# An antibody Fv against a Collinsella DNA methyltransferase

Target, a Collinsella DNA methyltransferase or possibly one domain of it: MGKVLDEDLVYEILSVVAEIPAGCVASYGQIARLIGREKNSRLVGAVLSEADRYGDYPCHRVVNHAGRLAPNFPDQRALLTEEGVAFRDNGCVDMKKHQWNE

Starting Fv: VH: EVQLVESGGGLVQPGGSLKLSCAASGFTFSLLEIHWVRQASGKGLEWVGRIKLKVFNFATAYAASMRGRLTISRDDSKNTAFLQMNSLKSDDTAMYYCVITRVLQPLQWGQGTLVTVSS VL: DIVMTQSPLSLSVTPGEPASISCRSSQSVVTRSGTTVLEWYLQKPGQSPQPLIYLVSKRASGVPDRFSGSGSGTDFTLKIIRVEAEDAGTYYCMQGSHVPSTFGQGTRLEIK

The target site comprises helical residues D8, Y11, E12, L14, S15, V16, A18, E19, L34, I35, Y54 and R61, with loop residues I20, P21, A22, G55, D56 and Y57. It mixes acidic side chains with nonpolar patches.

All structures and effects on binding are computed, not measured. Numbering is sequential along each chain. Antibody residues are labelled heavy-chain or light-chain, and unlabelled residues are the target's. Each mutant is built on and compared with the reference, the best design up to that point.

## CDR-H3 and CDR-L1

Relative to the starting Fv, heavy-chain R102→G weakens the predicted association. The arginine forms a salt bridge with E7 and lies against Y11, whereas glycine makes no lasting contact. Heavy-chain F56 gains a contact with V16, which apparently does not compensate.

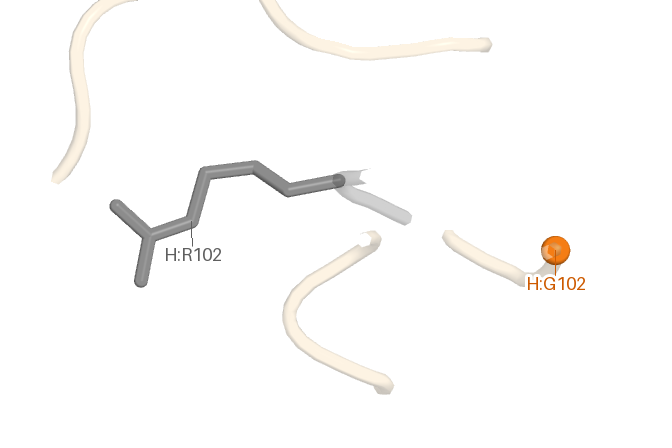
Heavy-chain R102→G, with the old binder overlaid on the new pose; close-ups show old side chains gray, new ones orange and target residues blue, though none is near enough to draw here. Only one of the repeated predictions is pictured each time, with dashes for its possible hydrogen bonds; some don't hold up in repeat predictions, and the text doesn't count them.

Light-chain S33→V is predicted to weaken binding. Serine hydrogen-bonds to the backbone of A18 and I20. Valine trades these bonds for contact with E19 and P21, keeping the main-chain bond to R61, while light-chain R32 loses its contact with P21. A branched side chain may be too bulky this close to the target backbone.

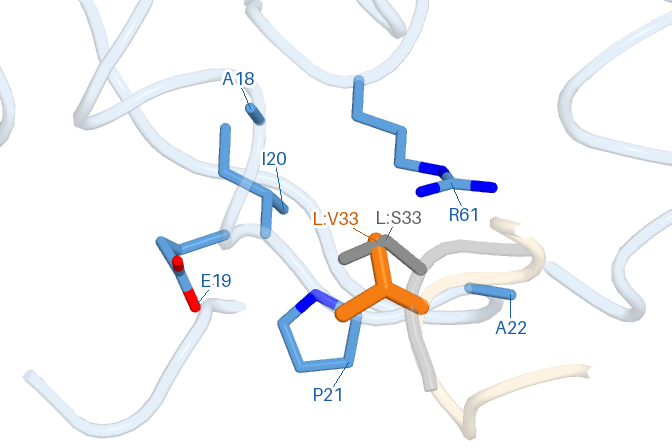
Light-chain S33→V beside target A18 to A22 and R61.

## CDR-H1 and CDR-H3

The heavy-chain T28→R mutant is predicted to bind more loosely than the reference. Threonine both touches and hydrogen-bonds to D8; arginine keeps the contact and forms a salt bridge instead. Despite its complementary charge, a long, flexible side chain seems to suit this spot less than a short hydroxyl-bearing one.

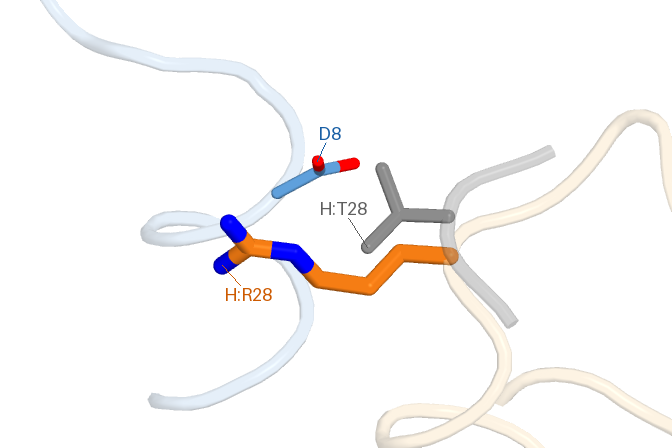
Heavy-chain T28→R with target D8.

Versus the reference, heavy-chain L31→M is computed to bind far worse. Both residues rest against D8 and E12, so the contacts do not explain the loss. Leucine's particular shape may matter.

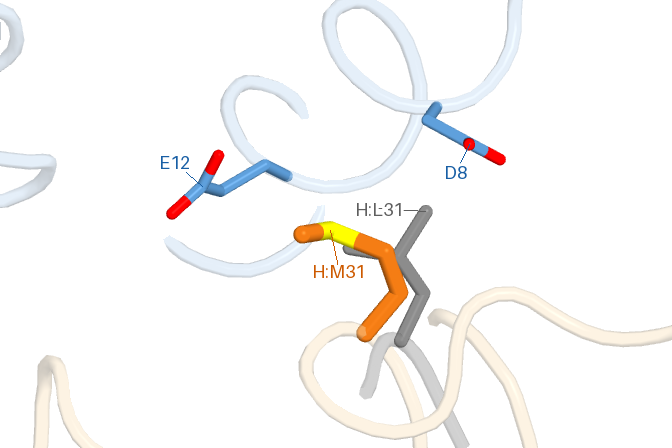
Heavy-chain L31→M with target D8 and E12.

Heavy-chain T28→V is predicted to give a worse binder. Valine is nearly threonine's shape and still touches D8, but cannot hydrogen-bond to it. This close comparison points to the hydroxyl as the useful feature.

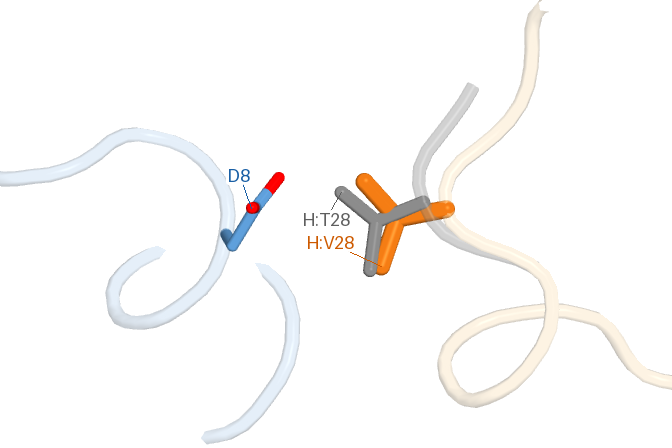
Heavy-chain T28→V with target D8.

Relative to the reference, heavy-chain L104→Q strengthens the predicted association. Leucine only lies against Y57; glutamine keeps that contact and adds a hydrogen bond to the backbone of D56. This stretch of target loop may be a poor setting for a purely hydrophobic side chain. The mutant becomes the reference.

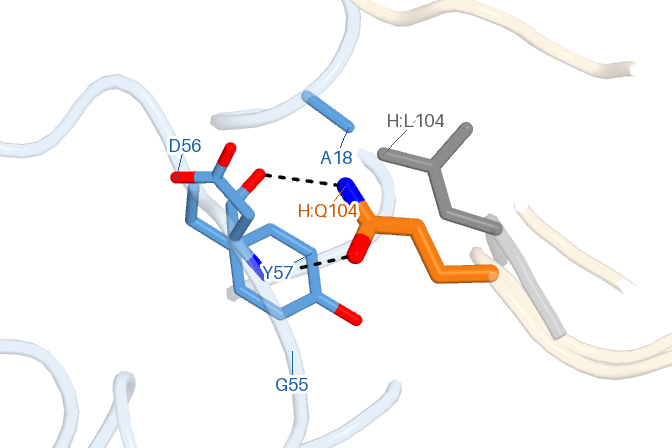
Heavy-chain L104→Q with target A18, G55, D56 and Y57.

Heavy-chain T28→I greatly weakens predicted binding. Like valine, isoleucine touches D8 without a hydrogen bond. Heavy-chain V103 also loses contact with Y11 and Y57, suggesting that the extra bulk disturbs the fit beyond CDR-H1.

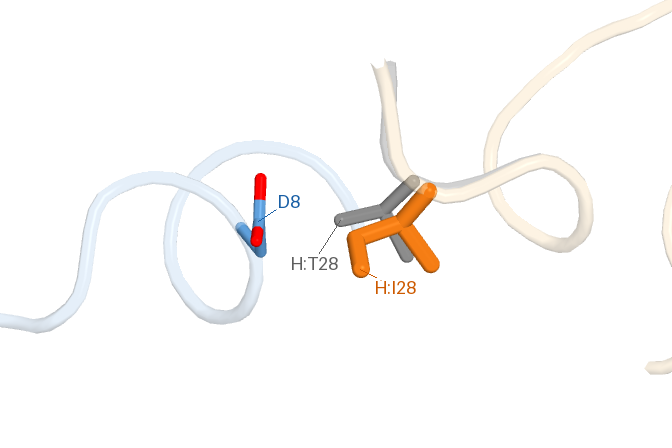
Heavy-chain T28→I with target D8.

The heavy-chain L31→A mutant is expected to bind more loosely than the reference. Alanine gives up D8 and E12 and touches Y11 instead. Heavy-chain V55 gains E12 and heavy-chain F56 gains S15, but these adjustments apparently do not replace the surface that leucine covers.

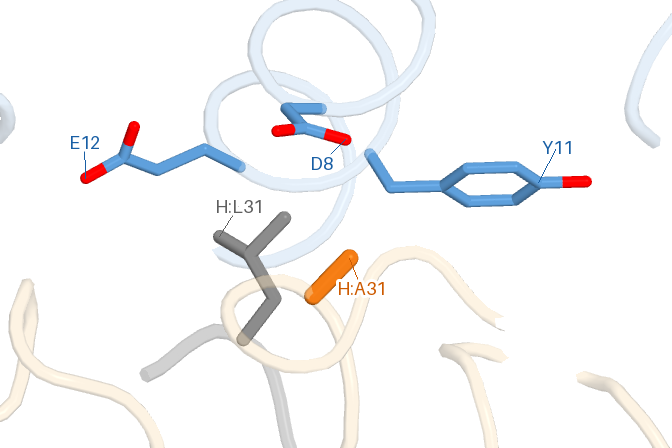
Heavy-chain L31→A with target D8, Y11 and E12.

## CDR-H2 and the CDR1 loops

Versus the reference, heavy-chain K52→R combined with light-chain S33→A is computed to bind better. Arginine retains lysine's salt bridge with E19. Alanine loses serine's hydrogen bond to the A18 backbone but keeps the main-chain bond to R61, and heavy-chain V103 loses contact with Y11. Arginine's broad guanidinium group may pair better with the carboxylate, but no added contact explains the gain, and neither mutation can be credited alone. Both carry forward into the new reference.

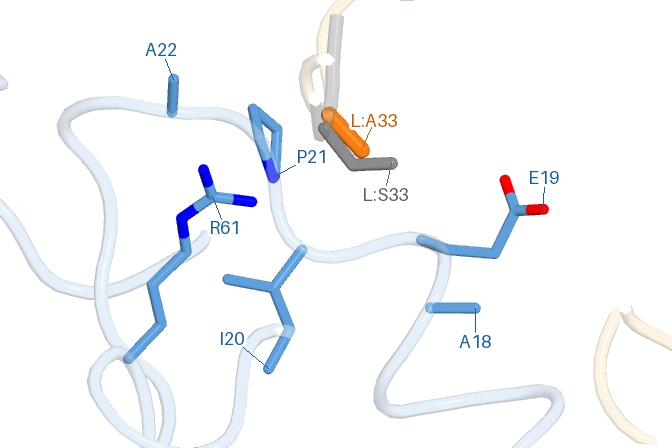
Light-chain S33→A beside target A18 to A22 and R61.

Heavy-chain L31→A with light-chain R32→Y is predicted to give a much worse binder. Alanine again leaves D8 and E12, now only grazing Y11. Tyrosine preserves the main-chain bond to A22 but lacks arginine's contact with P21, and heavy-chain V55 loses L34. The alanine alone costs less in the earlier reference, so tyrosine may add to the damage, although the backgrounds differ.

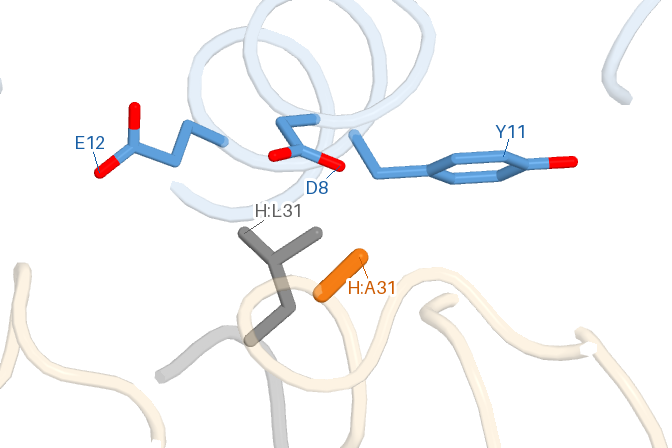
Heavy-chain L31→A, from the double mutant, with target D8, Y11 and E12.

Relative to the reference, heavy-chain F56→Q with heavy-chain R102→F greatly weakens the predicted association. In the reference, the phenylalanine lies against E19 and the arginine against Y11. The mutant cannot be placed on the target with confidence, so its contacts are uninterpretable and the loss cannot be assigned to either mutation.

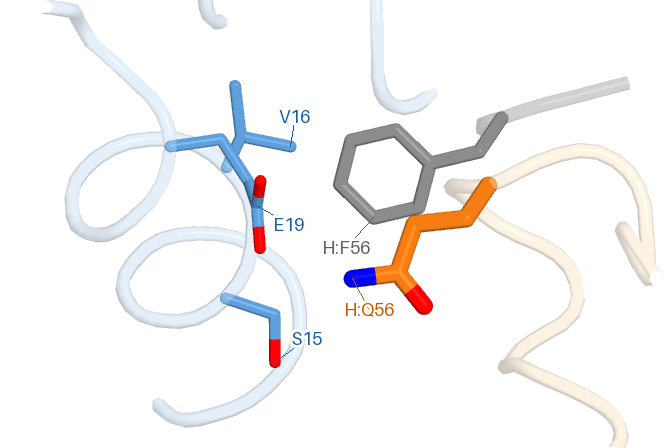
Heavy-chain F56→Q with target S15, V16 and E19.

Heavy-chain F56→V sharply weakens predicted binding. Valine still touches E19, and heavy-chain V103 regains Y11, so no lost contact accounts for the result. The aromatic ring plausibly covers this part of the helix more fully than valine can.

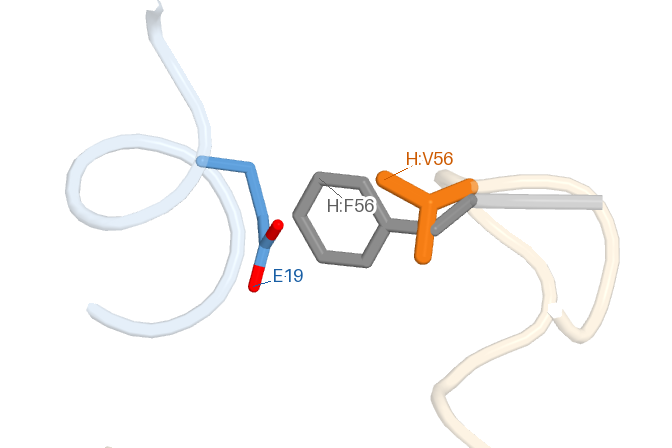
Heavy-chain F56→V with target E19, the old binder overlaid on the new pose.

## Around A18, Y57 and D8

The mutant combining light-chain A33→S and V37→Y is expected to bind on par with the reference. Serine adds hydrogen bonds to the backbone of A18, E19 and I20 while keeping the bond to R61. Tyrosine brushes A18, where valine has no persistent contact. Heavy-chain R102 regains its salt bridge with E7, and heavy-chain V103 gains contact with Y11 and a main-chain bond to Y57. These additions bring no net predicted benefit, and neither mutation is retained.

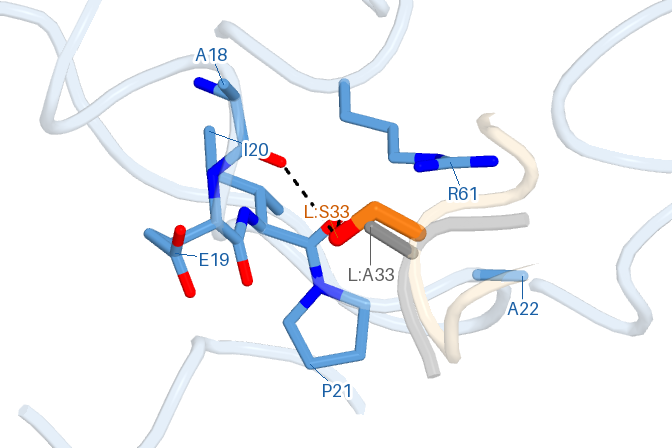
Light-chain A33→S beside target A18 to A22 and R61.

Versus the reference, heavy-chain Q104→G is computed to bind about equally well. Glycine loses the bond to the D56 backbone and only skims Y57, while heavy-chain R102 gains a hydrogen bond to Y11 and light-chain K58 a salt bridge with D56. These may compensate, or the earlier gain may owe more to removing leucine than to glutamine's hydrogen bond. The reference keeps glutamine.

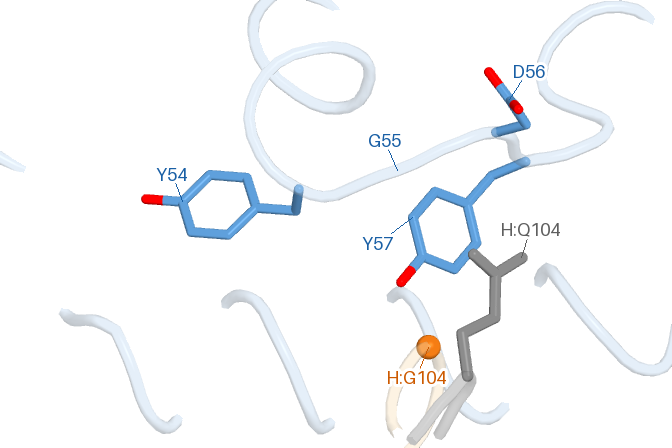
Heavy-chain Q104→G with target Y54 to Y57.

Heavy-chain L31→F is predicted to give a much worse binder. The ring keeps D8 but exchanges E12 for Y11. Since smaller, unbranched and aromatic replacements all fall short, the position appears to depend on leucine's shape more than on hydrophobicity alone.

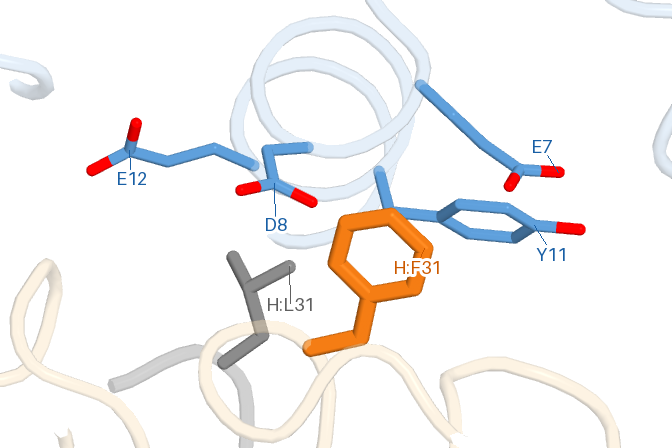
Heavy-chain L31→F with target E7, D8, Y11 and E12.

Relative to the reference, light-chain A33→N greatly weakens the predicted association. Asparagine keeps the bond to R61 and adds one to the A18 backbone. Heavy-chain R102 gains a salt bridge with E7, heavy-chain V103 a main-chain bond to Y57, and heavy-chain Q105 a contact with Y11, but heavy-chain T28 no longer rests against D8. As with valine, a side chain larger than serine may strain the fit, whatever bonds it offers.

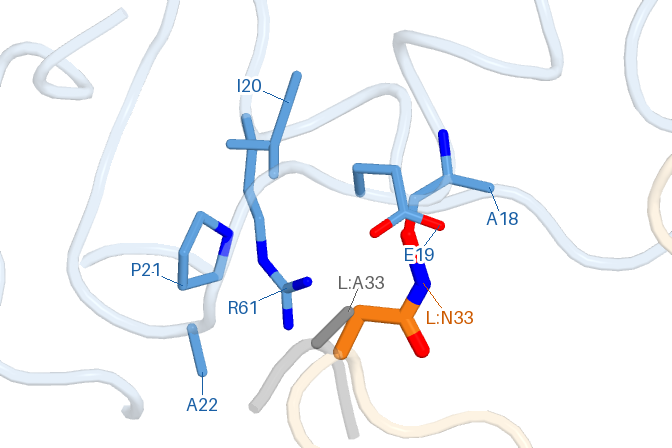
Light-chain A33→N beside target A18 to A22 and R61.

## The resulting interface

The best design carries heavy-chain K52→R and L104→Q with light-chain S33→A. It is predicted to bind far better than the starting Fv, through a confidently modelled interface.

Final Fv: VH: EVQLVESGGGLVQPGGSLKLSCAASGFTFSLLEIHWVRQASGKGLEWVGRIRLKVFNFATAYAASMRGRLTISRDDSKNTAFLQMNSLKSDDTAMYYCVITRVQQPLQWGQGTLVTVSS VL: DIVMTQSPLSLSVTPGEPASISCRSSQSVVTRAGTTVLEWYLQKPGQSPQPLIYLVSKRASGVPDRFSGSGSGTDFTLKIIRVEAEDAGTYYCMQGSHVPSTFGQGTRLEIK

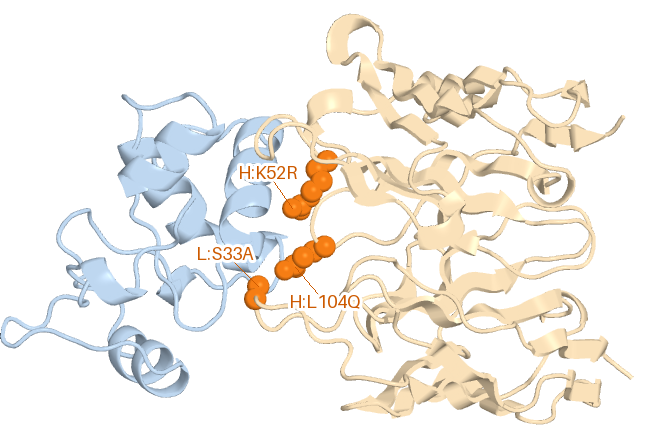
The final complex, with the target pale blue, the Fv pale orange and side chains that differ from the start as orange spheres.

Along the acidic helix, the predictions favor a short hydrogen-bonding side chain, heavy-chain T28, at D8, and heavy-chain L31 across D8 and E12. At E19 they favor the ring of heavy-chain F56 alongside a salt bridge from heavy-chain R52, though arginine's advantage over lysine is not isolated. Heavy-chain R102 is preferred to glycine beside Y11. Heavy-chain V55, against V16, L34 and I35, and heavy-chain V103, against L14 and S15, supply nonpolar contact but are not varied.

At the target loops, the predictions favor glutamine or glycine over leucine at heavy-chain 104, and a small residue, alanine or serine, at light-chain 33, whose main chain bonds to R61. Light-chain R32 holds P21 and A22 and is probably worth keeping.

The changes to avoid, by these predictions, are removing the hydroxyl at heavy-chain 28, reshaping heavy-chain 31, shrinking heavy-chain 56 or 102, and enlarging light-chain 33 beyond serine. On this surface, an extra hydrogen bond or salt bridge does not by itself predict tighter binding.